# A nanobody against an archaeal DNA-binding protein

The target, a DNA-binding protein from Archaea: MSEMTEEGEEGNASAYEKALEEARKERIAELQRRETLKQLLEPAAYERLANIRAASPQTYQQLASLVIYLYQNGQLRGKLSEEALQQLIGKIVSNRRETKITRISK

The starting nanobody (both chains are numbered sequentially): QVQLQESGGGLVQPGGSLRLSCTASESTSSIFVMGWYRQISGKERELVARISLIDGRIDYSDSVKGRFTITRDNTKNTVYLQMNSLKRGDTAVYYCNAGIVTSSGPKEIWGQGTQVTVSS

The predicted pose of the binder on its target:
């Protein structure tokens, strides 16, 4: 004769619900960050950041954090241009030593 | 790991001048801002001057505007603080500060500080 406990099933459902709520909070935080970044970047720079997000999540995270840091420390006035974003990308690549994102321009 | 080396502090009479320097180690080029803070005895550490390595923007505290000048040597990861018309109220430990990119996000690095004493 097998026994089942309601506490075991409720515990599993509660853990599942907590995991869902944490995932939802993380998604909301990321969407809020993207809205912040949209306000801090010129449209061309924001588009490039979005392309980086799709192609290289690690580079995106470092770059997003750096842009927000500059804003929070009063070093970002006006919107960040695509040229300034490229310089920030250079700082990230130099720190890694593994791979450089190289852009050839005239 | 980035390290900051300060020099140039010392004793000077009111009205005098000093030039501080701060060099970041050549182990990284990930620095995006450098500058100077000071701690006057009994007070909180305060910004003196900083310069962005992204766009060259310079910020000064109101208490030093017109008397202090921050400059950068782009080839050496070095910043200088020219301190003119020094007052007894400028007596403090002066700290170099840098913002660096790391794999876990931006971080601040601090020097060990150099004493500036303005006294007759």
């Amino acid at each position: 004769m097998s026994e089942m406990t309601e506490e075991g099933e409720e515990g599993n459902a509660s853990a599942y619900e907590k995991a869902l709520e944490e995932a939802r909070k993380e998604r909301i935080a990321e969407l809020q960050r993207r809205e912040t970044l949209k306000q801090l970047l010129e449209p061309a720079a924001y588009e490039r950041l979005a392309n980086i997000r799709a192609a290289s999540p690690q580079t995106y995270q470092q770059l997003a954090s750096l842009v927000i840091y500059l804003y929070q420390n009063g070093q970002l006035r006006g919107k960040l241009s695509e040229e300034a974003l490229q310089q920030l990308i250079g700082k990230i690549v130099s720190n890694r030593r593994e791979t450089k994102i190289t852009r050839i321009s005239k | 790991q980035v390290q900051l080396q300060e020099s140039g502090g010392g004793l000077v009479q009111p009205g005098g001048s000093l030039r501080l320097s701060c060099t970041a180690s050549e182990s990284t080029s990930s620095i995006f801002v450098m500058g100077w803070y000071r701690q006057i005895s009994g007070k909180e550490r305060e910004l003196v001057a900083r310069i962005s390595l992204i766009d060259g923007r310079i910020d000064y505290s109101d208490s030093v505007k017109g008397r202090f000048t921050i400059t950068r040597d782009n080839t050496k990861n070095t910043v200088y603080l020219q301190m003119n018309s020094l007052k007894r109220g400028d007596t403090a430990v002066y700290y170099c500060n840098a913002g660096i990119v790391t794999s876990s996000g931006p971080k601040e690095i601090w020097g060990q500080g150099t004493q500036v004493t303005v006294s007759s």

All structures and effects described here are computed, and none has been confirmed by experiment.

## 1. R57W

Binder Arg57, in CDR2, lies against Arg77 in a target loop, bringing like charges together. The R57W mutant is predicted to bind far more avidly than the starting sequence. Trp57 keeps the contact, although binder Val33 leaves target Gln75. The gain probably comes from replacing repulsion with an aromatic face suited to a guanidinium group. This mutant becomes the parent sequence.

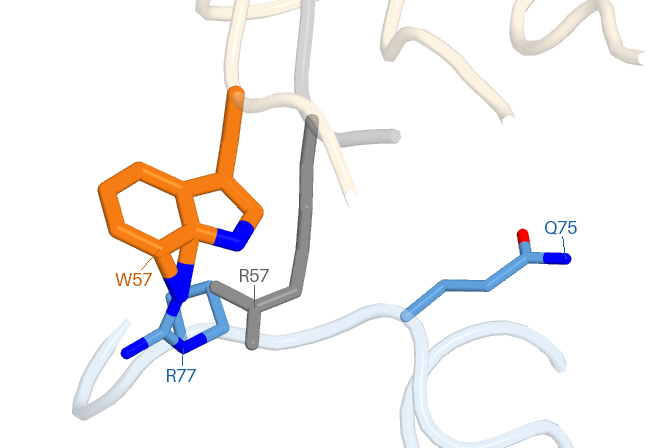
R57W beside target Gln75 and Arg77, with the old side chain gray, the new one orange and target residues blue. These views use one predicted model apiece and draw its polar contacts as dashes; the text counts only contacts that most of the models share.

## 2. V101E

Val101, in the binder's CDR3, rests against Ile92 of a target helix. V101E is predicted to be strongly affinity-reducing and is discarded. Glu101 still meets Ile92 and adds a hydrogen bond to target Gln62, which probably cannot repay the cost of desolvating a carboxylate beside a hydrocarbon surface.

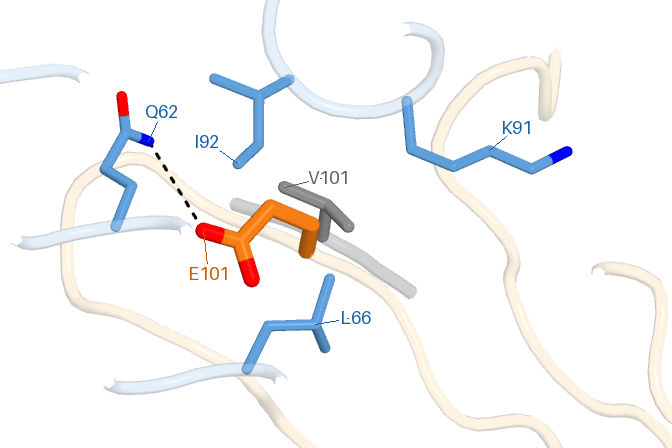
V101E with target Gln62, Leu66, Lys91 and Ile92.

## 3. F32L and D59E

Binder Phe32, in CDR1, covers the target's helical Leu66, Tyr69 and Leu70, while Asp59, in CDR2, only grazes target Arg77. Once F32L and D59E are introduced, the modelled interaction weakens sharply, so the parent stands. Leu32 misses Leu70, and Glu59 merely brushes target Gly74. Nearby contacts also shift, with binder Val101 leaving target Ile92. Poorer hydrophobic coverage is a plausible cause, but this mutant cannot separate the two mutations.

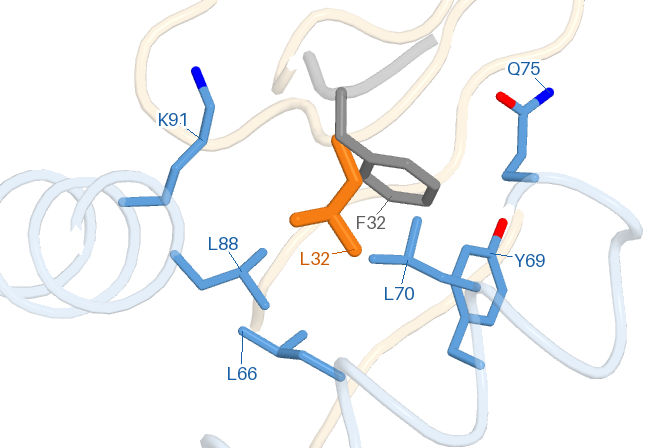
F32L with target Leu66, Tyr69, Leu70 and their neighbors.

## 4. R50E

Binder Arg50, in CDR2, hydrogen-bonds to the backbone of target Gly74 and leans on Gln75. The R50E mutant should bind less avidly than the parent sequence and is dropped. Glu50 loses the bond and scarcely reaches Gln75, probably because a carboxylate is shorter and cannot donate to a backbone carbonyl.

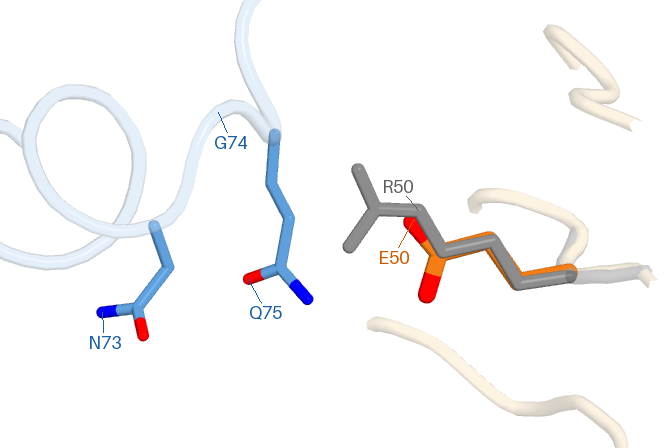
R50E beside target Asn73, Gly74 and Gln75.

## 5. E108I

Glu108, in the binder's CDR3, makes only marginal contact with target Tyr69. The prediction for E108I is affinity-reducing, and the parent is retained. Ile108 does settle against the tyrosine ring, so the contacts do not explain the loss.

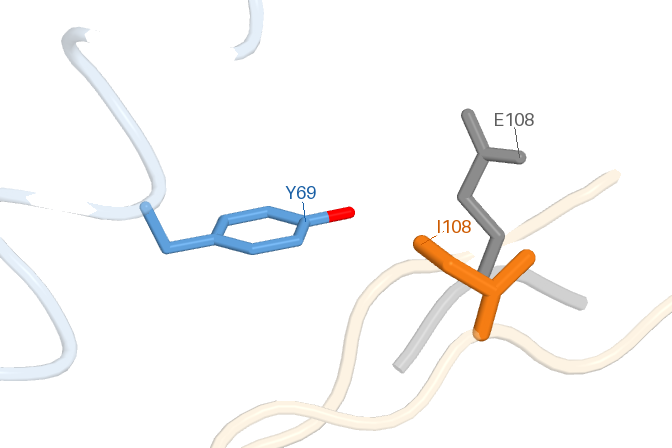
E108I beside target Tyr69.

## 6. S30R

Binder Ser30, in CDR1, skims target Lys91. Once S30R is introduced, the predicted interaction strengthens. Arg30 lies along target Ser94 and Asn95 and hydrogen-bonds to the latter, while binder Val101 gains contact with Lys91. Arginine's length probably lets it use a polar stretch of helix that serine hardly engages. S30R joins R57W in the parent sequence.

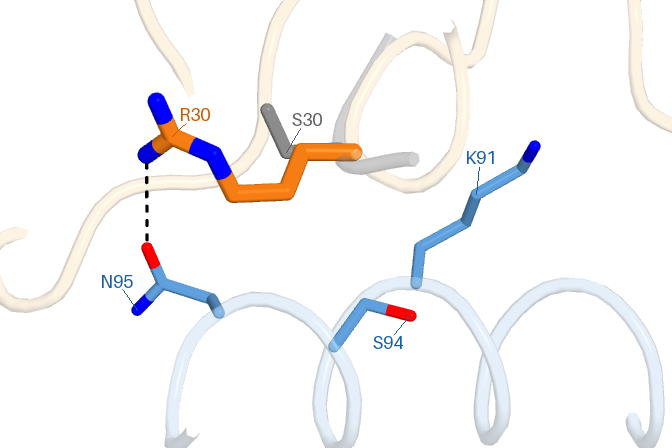
S30R with target Lys91, Ser94 and Asn95.

## 7. I54E and V101Y

Binder Ile54, in CDR2, sits against target Ala84, Gln87, Leu88 and Lys91, and binder Val101 against target Lys91, Ile92 and Asn95. The I54E/V101Y mutant is expected to bind far less avidly than the parent and is discarded. No reliable binding arrangement emerges. Charge on a largely nonpolar patch, crowding by tyrosine, or both could be responsible.

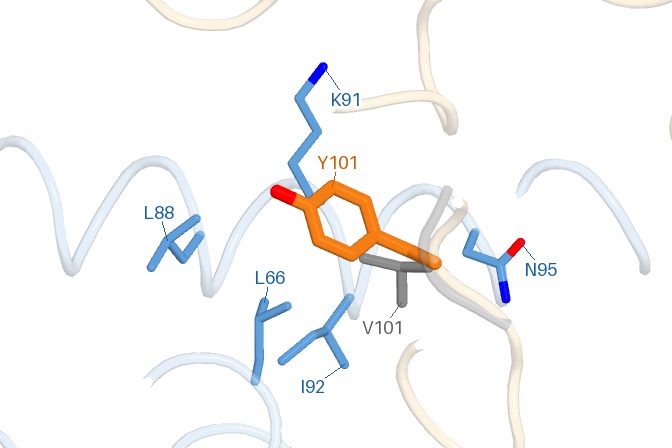
V101Y with target Leu66, Leu88, Lys91, Ile92 and Asn95.

## 8. L53P

Leu53, in the binder's CDR2, has only a glancing contact with target Lys91. L53P is computed to be strongly affinity-reducing and is not kept. The nanobody can no longer be placed with confidence. So slight a contact hardly explains this; leucine may instead support the shape of CDR2, which proline could distort.

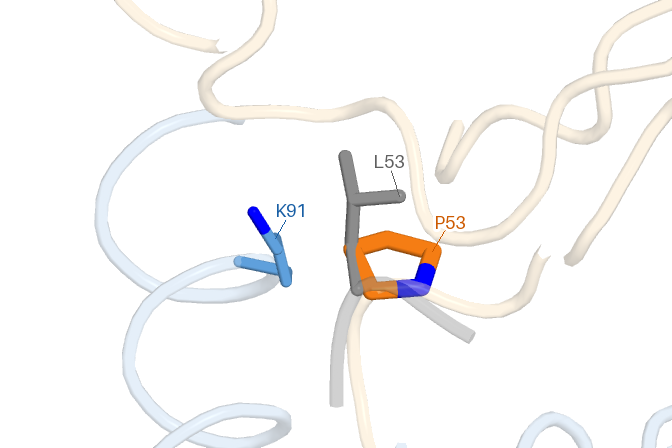
L53P near target Lys91.

## 9. F32L

Binder Phe32 spans target Leu66, Tyr69 and Leu70 in the parent. With F32L introduced alone, the modelled interaction weakens greatly, and phenylalanine stays. Leu32 holds only Tyr69, and binder Val101 loses target Lys91 and Ile92. Hydrophobicity is apparently not enough: the broad ring seems both to cover the patch and to keep CDR3 seated. This mutation could by itself account for the loss in mutant 3.

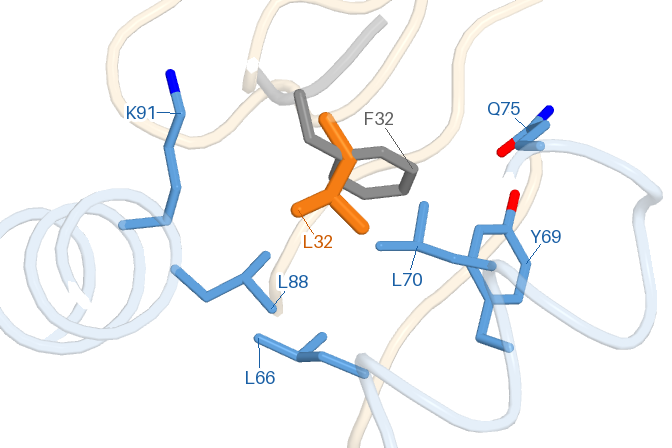
F32L with target Leu66, Tyr69, Leu70, Gln75, Leu88 and Lys91.

## 10. S103R and P106T

In the binder's CDR3, Ser103 lightly touches target Gln62 and Asn95, and Pro106 rests on target Leu66 and Tyr69. The S103R/P106T mutant should bind much less avidly than the parent sequence, which is retained. Its position on the target is too uncertain to assign contacts. Threonine may forfeit proline's rigidity and nonpolar fit, or arginine may be poorly accommodated.

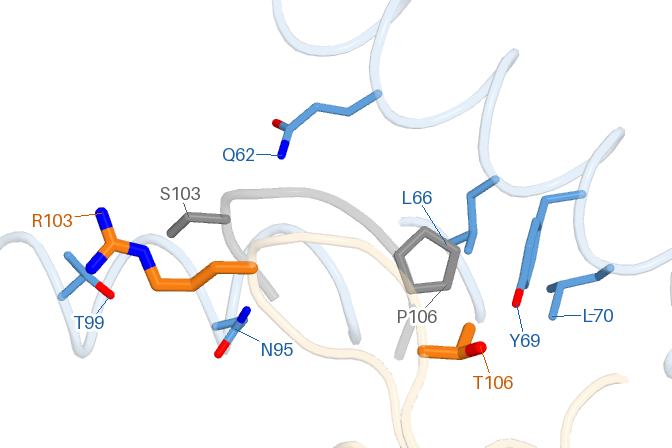
S103R and P106T with target Gln62, Leu66, Tyr69, Leu70, Asn95 and Thr99.

## 11. S29I

Binder Ser29, in CDR1, grazes target Gly90, Lys91 and Ser94. S29I is predicted to be affinity-reducing and is set aside. Ile29 meets Ser94 and forms a backbone hydrogen bond with Lys91, which binder Phe32 now also contacts. However, binder Ile54 loses target Gln87 and Lys91, suggesting that added bulk in one loop unsettles another.

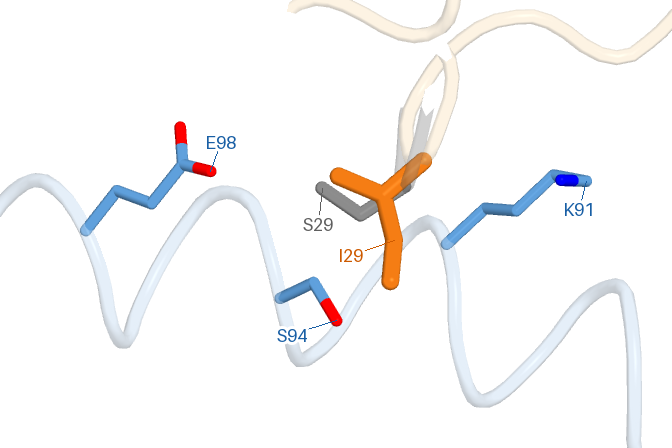
S29I with target Lys91, Ser94 and Glu98.

## 12. I31F and I54Y

Binder Ile31, in CDR1, makes a backbone hydrogen bond with target Lys91, and Ile54 lies on target Ala84, Gln87, Leu88 and Lys91. Once I31F and I54Y are introduced, the computed interaction strengthens, and both enter the parent sequence. Phe31 preserves the backbone bond. Tyr54 reaches target Leu70, Leu80 and Leu88 and hydrogen-bonds to the backbone of Gln75. A ring with a polar tip plausibly suits this leucine cluster beside a loop, though neither mutation is tested alone.

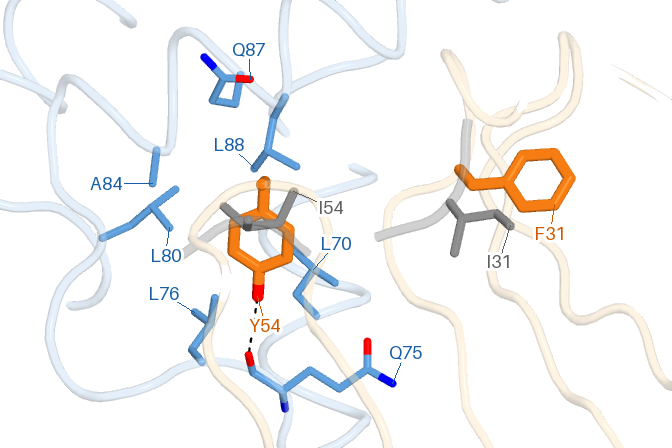
I54Y and I31F, with target residues including Leu70, Gln75, Leu80 and Leu88.

## 13. F31I and Y54V

Binder Phe31 bonds through the backbone to target Lys91, while Tyr54 links the target's leucine cluster to Gln75. The F31I/Y54V mutant is expected to bind less avidly than the parent, so both aromatics stay. Ile31 keeps the backbone bond, and binder Arg50 gains one to the backbone of target Asn73, but Val54 reaches only target Ala84 and Leu88. Lost reach at position 54 is the likelier explanation, although position 31 may contribute.

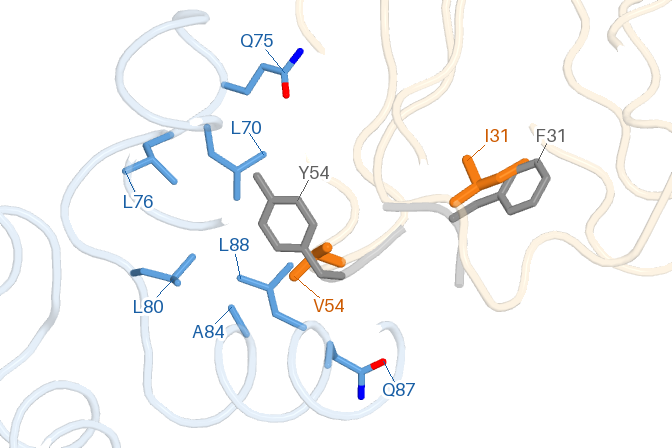
Y54V and F31I, with target residues including Leu70, Gln75, Ala84 and Leu88.

## 14. V101Q and S103Y

Binder Val101 nestles among target Lys91, Ile92 and Asn95, and Ser103 brushes target Gln62, Asn95 and Thr99. The V101Q/S103Y pair is predicted to be affinity-reducing and is not carried forward. Gln101 retains only Ile92, while Tyr103 makes a backbone hydrogen bond with Gln62. That bond may not offset a poorer fit at position 101, but the two effects are not separated.

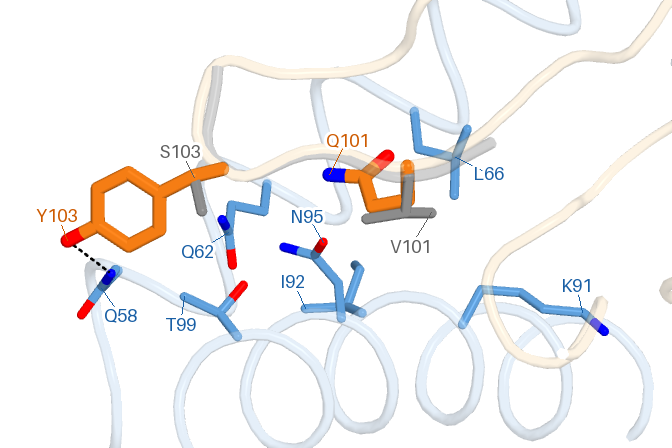
V101Q and S103Y, with target residues including Gln62, Lys91, Ile92 and Asn95.

## 15. V101S

Binder Val101 again starts against target Lys91, Ile92 and Asn95. Once V101S is introduced, the modelled interaction weakens, and valine stays. Ser101 keeps only Lys91. Together with the glutamate, tyrosine and glutamine mutants, this suggests a site that prefers a compact, nonpolar side chain.

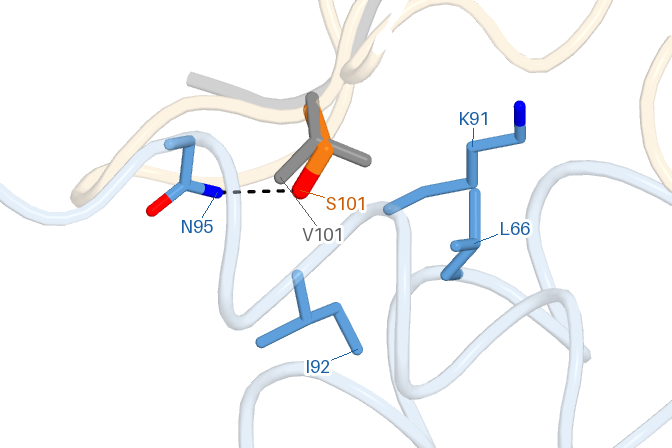
V101S with target Leu66, Lys91, Ile92 and Asn95.

## 16. L53A and S103R

Binder Leu53 skims target Lys91, and Ser103 skims target Gln62, Asn95 and Thr99. The L53A/S103R mutant should bind far less avidly than the parent sequence and is discarded. Ala53 and Arg103 remain peripheral, and binder Ser29 even gains a hydrogen bond to target Glu98, so the contacts leave the loss unexplained. Leu53 may support its loop, or Arg103 may be unfavorable, as mutants 8 and 10 also allow.

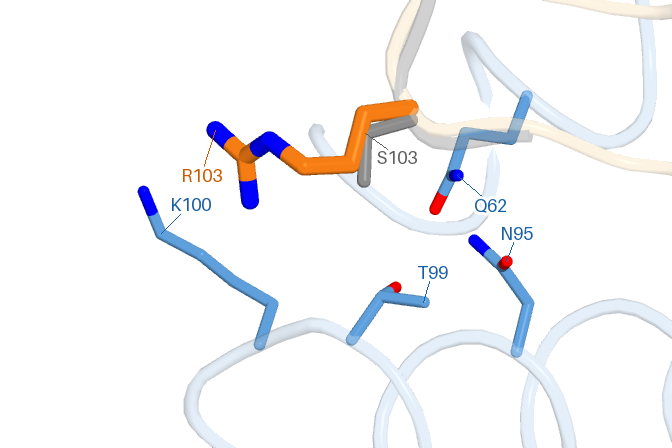
S103R with target Gln62, Asn95, Thr99 and Lys100.

## 17. S29A

Binder Ser29 lies at the margin of target Gly90, Lys91, Ser94 and Glu98. S29A is predicted to be essentially affinity-neutral, and the parent is kept. Ala29 only brushes Lys91 and Ser94. The hydroxyl appears dispensable, and the contrast with isoleucine suggests that small size matters more.

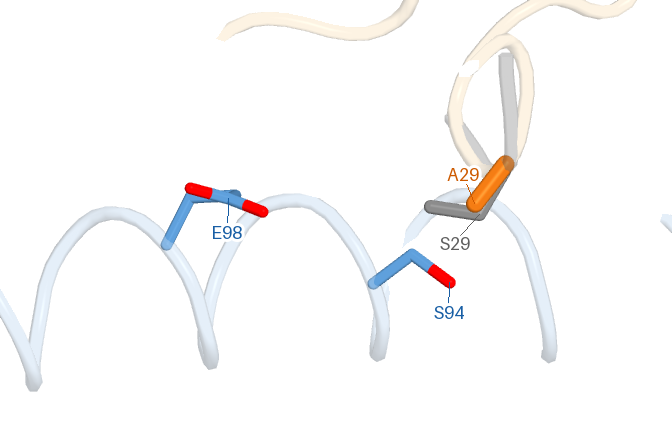
S29A beside target Ser94 and Glu98.

## What the target asks of a binder

The best design is mutant 12, which carries S30R, I31F, I54Y and R57W and is predicted to bind far more strongly than the starting nanobody.

Its sequence: QVQLQESGGGLVQPGGSLRLSCTASESTSRFFVMGWYRQISGKERELVARISLYDGWIDYSDSVKGRFTITRDNTKNTVYLQMNSLKRGDTAVYYCNAGIVTSSGPKEIWGQGTQVTVSS

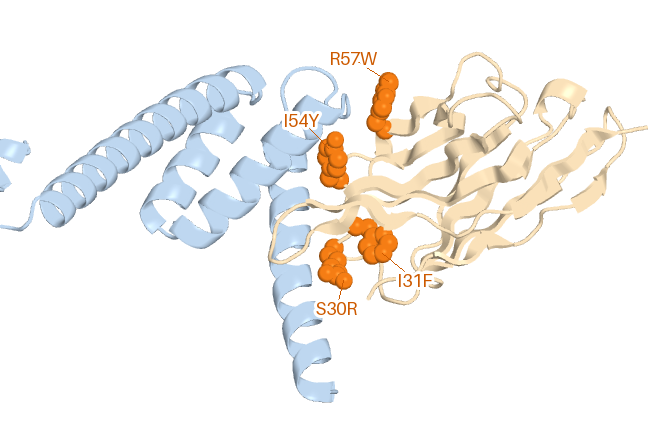
The final complex, with the target pale blue, the binder pale orange and side chains that differ from the start as orange spheres.

The predictions favor a well-fitted nonpolar core. Binder position 32 wants a broad aromatic ring over target Leu66, Tyr69 and Leu70, with binder Pro106 alongside, and position 101 wants a compact hydrophobic residue against target Ile92. Tyrosine at 54, favored together with Phe31, joins the target's leucine cluster to the backbone of Gln75.

Around this core, the models favor long hydrogen-bond donors: binder Arg30 for target Asn95 and binder Arg50 for the backbone of target Gly74. Target Arg77 is best met by an aromatic residue at binder position 57, with binder Asp59 forming a salt bridge in the final model.

The predictions disfavor positive charge at binder position 57, acidic residues at 50 or 101, polar residues at 101, leucine at 32, isoleucine at 108 and bulk at 29. Binder Leu53 and Ser103 are best left alone despite their slight contacts, since every mutant altering them is predicted to bind more weakly.